# Designing a nanobody against an S100-G-like protein

The target is protein S100-G-like from the flatfish family Pleuronectidae, possibly a single domain of it.

Target sequence: MSAISRAMALLTDTFEKHAGKDGQPNMSKAEVSDLLHAEFPQTGNNKEVVNDFFSMLDNDKDGSVDFKEFVTFVAAITVMSKQK

Its site is largely helical, with nonpolar residues such as Phe53, Met56, Phe73 and Ile77 alongside charged Asp52 and Lys84. The binder is a 121-residue nanobody.

Starting sequence: QVQLVESGGGLVQAGGSLRLSCAASGYTSSTAAYGWFRQAPGKEREGVAAMLVVGGTTLYADSVKGRFTISRDKGKNTVYLQMDSLKPEDTATYYCAALSLDDFLALKFHWGQGTQVTVSS

Backbone model:
């Protein structure tokens, strides 16, 4: 299995691990908080940052963040990290 | 540190337009996204528009979609919010925000001081 395929599977699995507990392809605010705790542990202790992050990504204010928004954010931080 | 200074707020009649500006300075190379948030009295701060630095992907709250446009002038490190077809419900203090990730993978928001937008009927 190619490295790209493994990376894509990891992103999908990570999102699905935290989202879709009711079959929905979205993360609630609580699920976003759990993801940030697991993937960005220094962030997950700051409730204000979690709230603002969720509000930034929750386009339609339906109380959820979808896979497209998640992947787009990961791409942004990946490029930012490489510029270091 | 990233420093953000907003301008362009004011009083406008319903149906009118305003353009907010946010000048970003300091260490901006660690910024993953810029955004505009707003807060009305007695309400929680809410995101209204964001732009991811990579690819320029824009995100909008449904309540402003089609009326507000976020844009960025990379040469001046300035982020804009064009607000058209304004409604009294848009009345709030508007804050520019930058989202960064530090060397320890901590997400951090940097905020401007806010600019008031008041839409009269």

Numbering is sequential along each chain, not by an antibody scheme. All structures and outcomes here are computed predictions, unverified by experiment. Each candidate edits the working design, the best binder so far.

## Candidate 1

Should p.Thr57Phe with p.Leu59Val go into affinity maturation?

Prediction: No; the pair is expected to undermine binding severely.

In the binder's CDR2 loop, Thr57 rests against target Thr72, and Leu59 against target Leu57 and Asn59. The variant cannot be placed reliably, so its contacts offer no explanation.

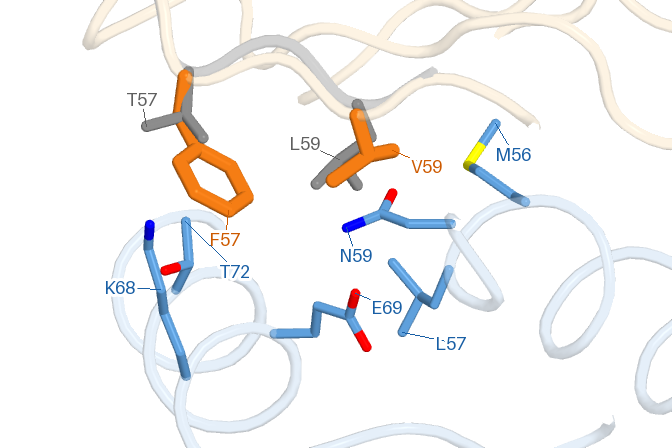
Edits p.Thr57Phe and p.Leu59Val overlaid on the earlier pose, with old side chains gray, new ones orange, and target residues, including Leu57, Asn59 and Thr72, blue. The close-ups each come from a single predicted structure, whose polar contacts are dashed; the text goes by what most predictions agree on, which may be fewer bonds.

## Candidate 2

Briefly: what do p.Ala33Gly and p.Leu107Thr do to binding?

Prediction: They greatly impair modelled binding.

Binder Ala33 only grazes target Met56, whereas Leu107 in CDR3 lies against target Thr43, Phe53 and Phe73. No dependable pose emerges. Small, polar threonine plausibly suits those rings poorly, though glycine could also loosen CDR1.

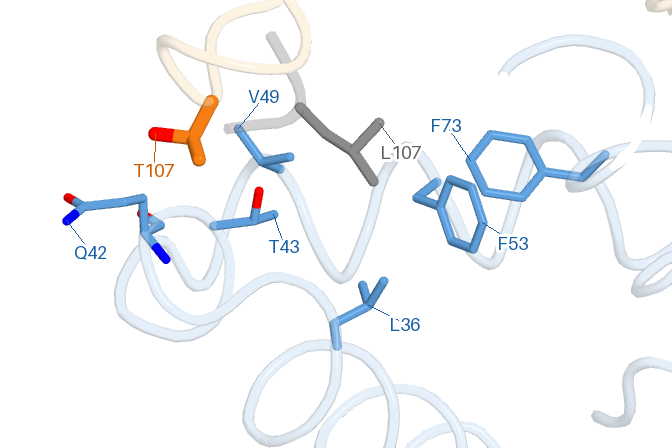
Edit p.Leu107Thr overlaid on the earlier pose, beside target Thr43, Phe53 and Phe73.

## Candidate 3

Is a colleague right that the variant with p.Ala33Met and p.Phe104Asn binds more poorly than the working design?

Prediction: No, computed binding is comparable.

Binder Met33 reaches target Met56, Leu57 and Phe73, and Asn104 settles against target Gln42, which phenylalanine only skimmed. The added contact brings no net benefit, and neither edit is kept.

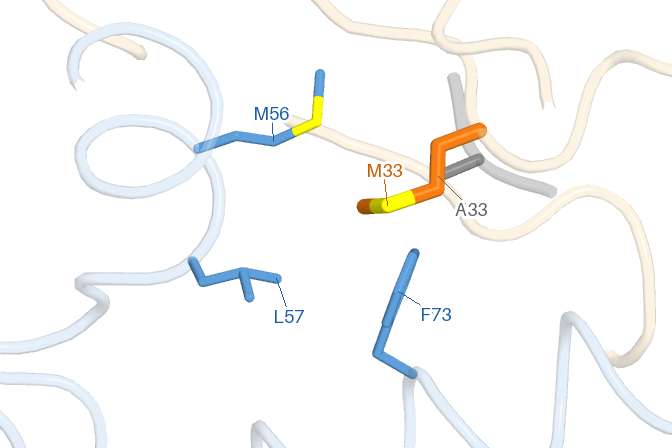
Edit p.Ala33Met with target Met56, Leu57 and Phe73.

## Candidate 4

Is p.Val54Asp with p.Thr57Val predicted to improve on the working design?

Prediction: Yes, an improvement, and both CDR2 edits carry forward.

Binder position 54 trades nonpolar contact with target Ala76 and Val79 for a hydrogen bond to Gln83. Binder Val57 meets target Thr72 as threonine did, without the hydroxyl. Nearby, binder Ala32 gains target Ile77, and binder Val53 gains target Ala75 and Ala76. The loops may sit better on this helix, but neither edit can be credited alone.

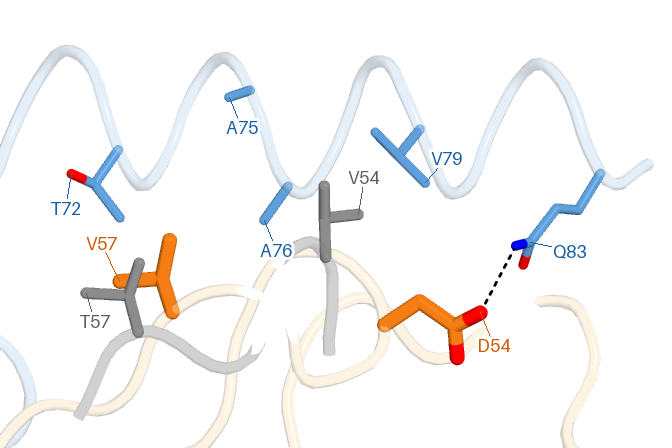
Edits p.Val54Asp and p.Thr57Val with target Thr72, Ala76, Val79 and Gln83.

## Candidate 5

Does p.Leu52Phe with p.Val53Ile help, hurt or make no difference?

Prediction: It helps modelled binding, and both edits join the working design.

Binder Phe52 keeps leucine's contacts with target Thr72 and Ala76 and adds Met56 and Leu57, so its ring may usefully bridge two nonpolar stretches. Binder Ile53 stays on target Ala75 and Ala76 but gives up Val79. Binder Leu59 also regains target Leu57, lost in the previous step.

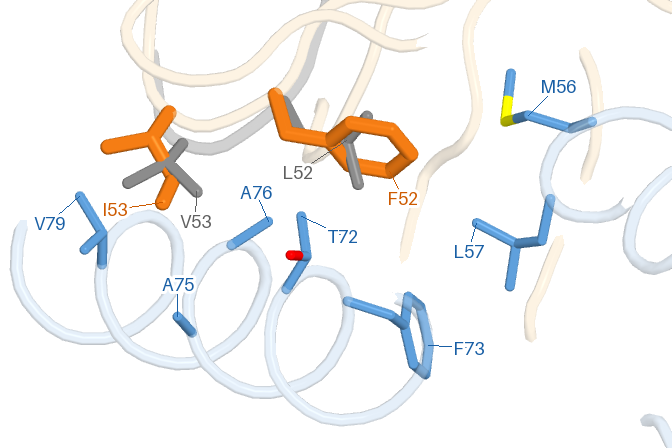
Edits p.Leu52Phe and p.Val53Ile with target Met56, Leu57, Thr72, Ala75 and Ala76.

## Candidate 6

What is the binding outcome of p.Val57Asn with p.Asp103Gln?

Prediction: A reduction in expected binding.

Binder Asn57 still touches target Thr72, but neutral Gln103 loses aspartate's salt bridge to target Lys84 and finds no lasting partner. The missing charge pair is a plausible cause, although CDR2 contacts also rearrange.

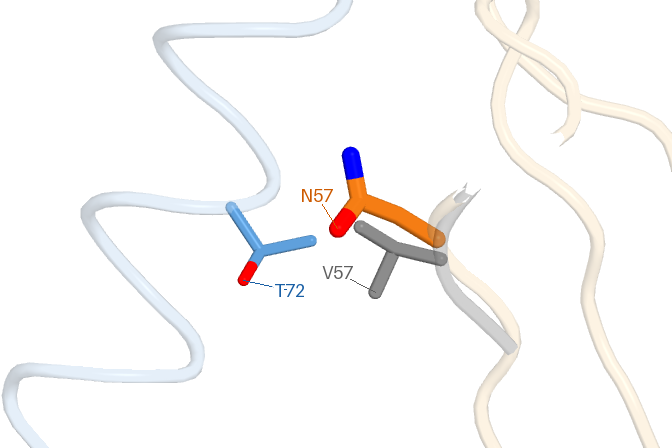
Edit p.Val57Asn with target Thr72.

## Candidate 7

Should p.Ser30Gly and p.Ile53Val be taken into affinity maturation?

Prediction: No; they seem to weaken modelled binding.

Glycine removes the hydrogen bond from binder Ser30 to target Lys84. Binder Val53 fails to hold target Ala75 and Ala76, although it reached them before binder Phe52 arrived. Either loss could matter.

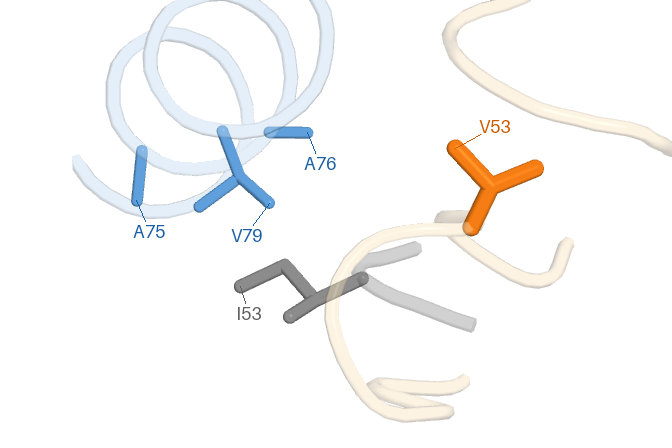
Edit p.Ile53Val with target Ala75, Ala76 and Val79.

## Candidate 8

In brief, how do p.Ser29Phe and p.Ser30Gly affect binding?

Prediction: No appreciable effect is computed, so the working design stands.

Binder position 29 is peripheral with either side chain, and Gly30 again forfeits the hydrogen bond to target Lys84. Unless phenylalanine compensates, that bond looks dispensable, which points to p.Ile53Val as the likelier liability in candidate 7.

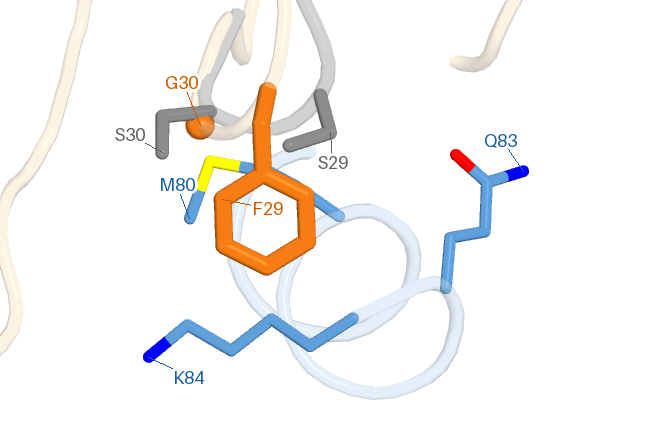
Edits p.Ser29Phe and p.Ser30Gly with target Met80, Gln83 and Lys84.

## Candidate 9

A colleague thinks the variant with p.Leu101Asn and p.Phe109Ile binds more poorly than the working design. Is that so?

Prediction: Yes, its expected binding is far poorer.

In CDR3, Leu101 covers target Phe40, Ile77 and Met80, while Phe109 covers target Val49, Asp52, Phe53 and Met56. The variant has no trustworthy pose. A polar amide at one position and a lost ring at the other probably sacrifice much hydrophobic burial.

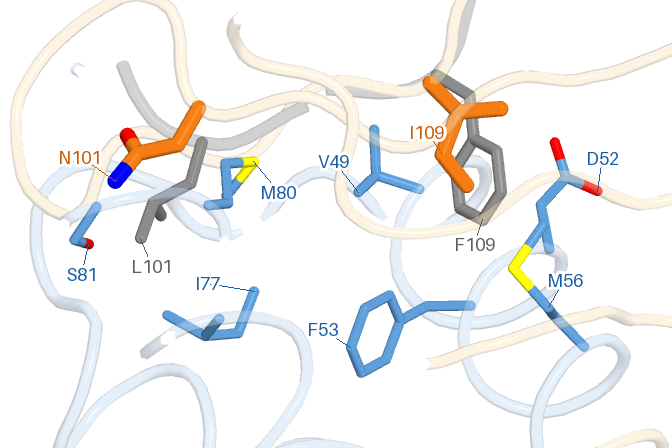
Edits p.Leu101Asn and p.Phe109Ile with target Val49, Phe53, Met56, Ile77 and Met80.

## Candidate 10

Would p.Ser30Asp with p.Phe52Thr be predicted to improve the working design?

Prediction: No, it is a large step backward.

Binder Asp30 makes no stable contact, despite a charge that could suit target Lys84. Binder Thr52 meets only target Val79, abandoning the patch around Met56 and Thr72. The pose shifts and binder Ile53 leaves target Ala75 and Ala76, suggesting that the ring helps position CDR2.

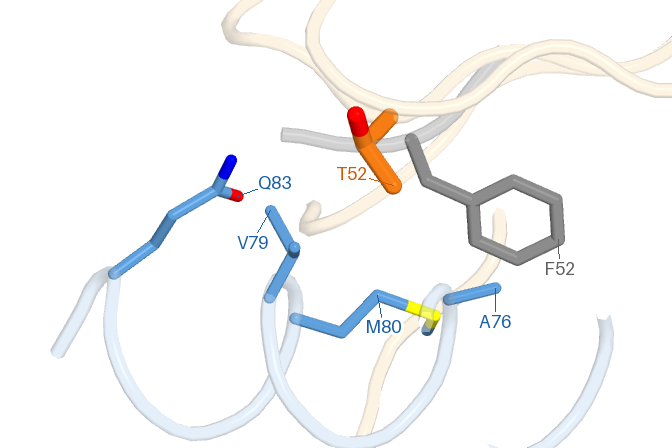
Edit p.Phe52Thr, with the old binder overlaid on the new pose, near target Ala76, Val79 and Met80.

## Candidate 11

How does p.Ala50Met with p.Leu99Ile rate: helpful, harmful or neutral?

Prediction: Very harmful to computed binding.

Binder position 50 moves from target Met56 to Phe53, while position 99 leaves target Phe53 and Phe73 and merely brushes Met80. The binder shifts, and its Phe37 and Phe52 also lose target Met56. Methionine's length or isoleucine's branching near the backbone may spoil a close fit.

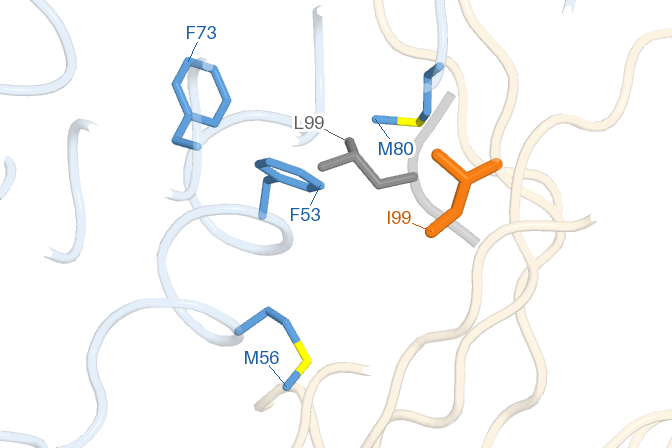
Edit p.Leu99Ile with target Phe53, Met56, Phe73 and Met80.

## Candidate 12

What happens to binding with p.Ser29Phe and p.Phe52Leu?

Prediction: Modelled binding falls.

Binder Phe29 finds no steady partner. Binder Leu52 loses target Met56 and Leu57 and only skims Thr72 and Ala76. Since p.Ser29Phe is tolerated in candidate 8, the lost ring is the likelier cause.

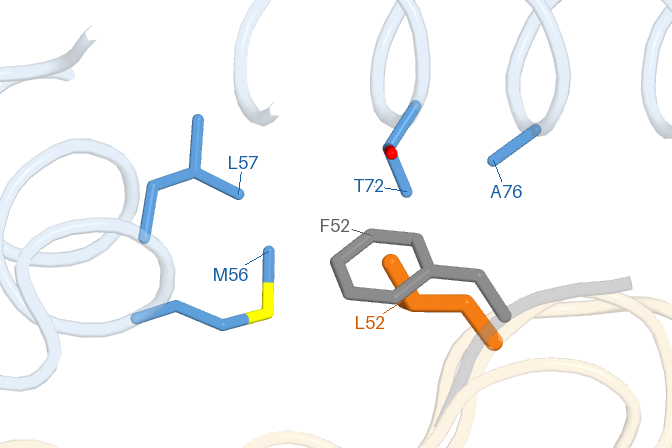
Edit p.Phe52Leu with target Met56, Leu57, Thr72 and Ala76.

## Candidate 13

Do p.Thr31Ile and p.Leu59Val belong in affinity maturation?

Prediction: No; they are expected to undermine binding greatly.

Binder position 31 hardly reaches target Met80 either way. Shortening binder Leu59 leaves only glancing contact with target Leu57 and its neighbors. Candidate 1 shares this edit, making it suspect, but these modest contact changes do not fully explain so large a drop.

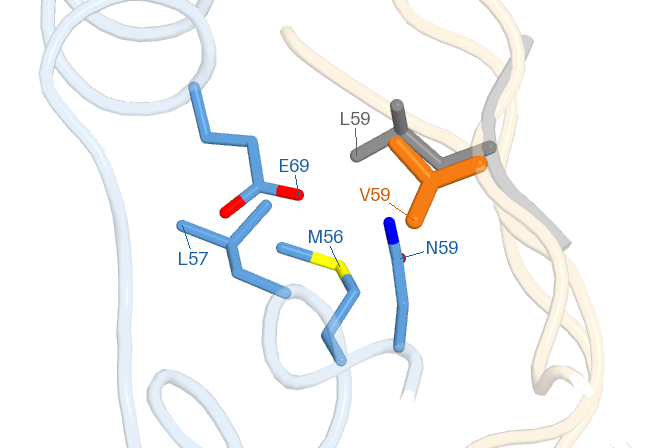
Edit p.Leu59Val with target Met56, Leu57, Asn59 and Glu69.

## Candidate 14

Briefly: what do p.Ser30Asp and p.Gly35His mean for binding?

Prediction: They sharply impair computed binding.

Beforehand, binder Ser30 hydrogen-bonds to target Lys84 and binder Gly35 lightly touches target Met56. Histidine may not fit where glycine sits, but no reliable pose confirms this, and p.Ser30Asp also features in candidate 10.

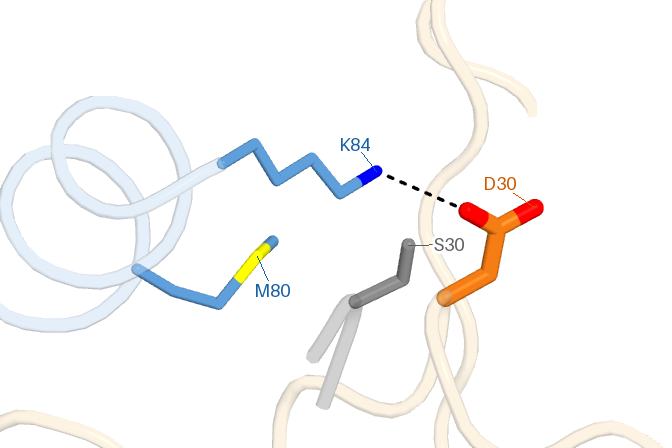
Edit p.Ser30Asp with target Met80 and Lys84.

## Candidate 15

Is it true, as a colleague thinks, that p.Ser30Tyr with p.Ala32Gln gives poorer binding than the working design?

Prediction: Yes, modelled binding is much weaker.

Binder Tyr30 leans on target Lys84 without serine's hydrogen bond. Binder Gln32 exchanges target Ala76 and Ile77 for Met80 and a hydrogen bond to Gln83. Meanwhile binder Leu99 loses target Phe53 and Phe73, so a bulkier CDR1 may gain outer contacts at the expense of central ones.

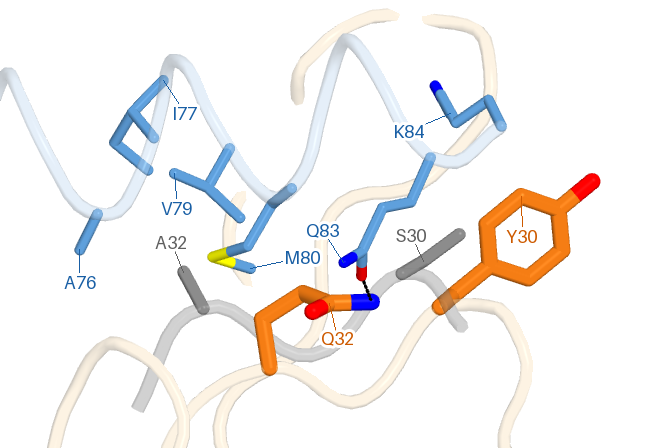
Edits p.Ser30Tyr and p.Ala32Gln with target Ala76, Ile77, Met80, Gln83 and Lys84.

## Candidate 16

Is p.Phe52Trp with p.Leu101Phe predicted to be an advance on the working design?

Prediction: No, a major step backward.

Both larger residues keep their partners, and binder Trp52 adds target Phe73 and a hydrogen bond to Thr72. However, binder Ala32 loses target Ile77, and binder Ile53 loses target Ala75 and Ala76. The extra bulk may hold neighboring residues off the helix.

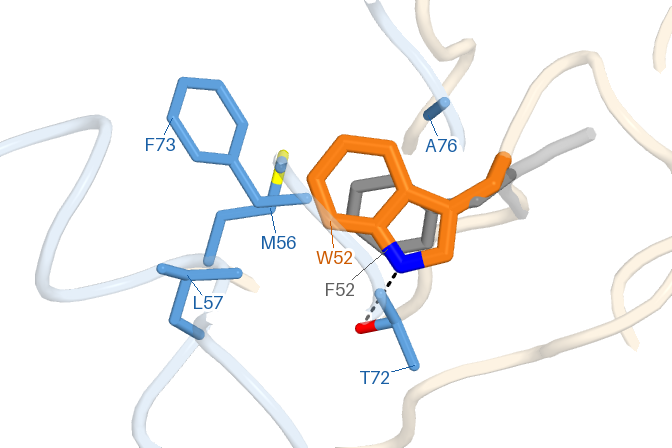
Edit p.Phe52Trp with target Met56, Leu57, Thr72, Phe73 and Ala76.

## What this target wants

The best design is candidate 5, carrying p.Leu52Phe, p.Val53Ile, p.Val54Asp and p.Thr57Val. It is predicted to be far better than the start, with moderate confidence in its interface.

Final sequence: QVQLVESGGGLVQAGGSLRLSCAASGYTSSTAAYGWFRQAPGKEREGVAAMFIDGGVTLYADSVKGRFTISRDKGKNTVYLQMDSLKPEDTATYYCAALSLDDFLALKFHWGQGTQVTVSS

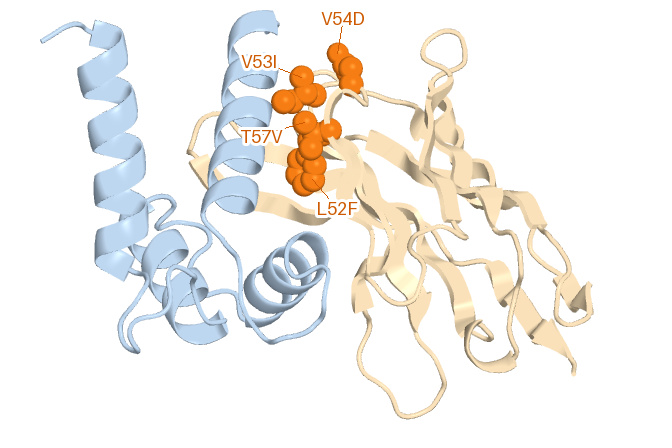
The final complex, with the target pale blue, the binder pale orange and side chains that differ from the start as orange spheres.

The predictions favor closely fitted hydrophobic side chains. In CDR2, that means phenylalanine at 52 spanning target Met56, Leu57, Thr72 and Ala76, with isoleucine at 53 and leucine at 59. Binder Asp54 and Val57 are favored as a pair, although the hydrogen bond to target Gln83 does not persist. In CDR3, Leu99, Leu101, Leu107 and Phe109 cover the nonpolar surface around target Phe40, Phe53 and Phe73.

The favored design also keeps salt bridges from binder Arg45 to target Asp52 and from binder Asp103 to target Lys84, along with small residues at binder positions 32, 35 and 50.

The predictions argue against shortening the hydrophobic anchors, making them polar, enlarging binder positions 52 and 101 together, or placing aspartate at 30. Because the edits come in pairs, these preferences remain inferences. Extra contacts alone are no sign of progress, especially when they displace existing packing.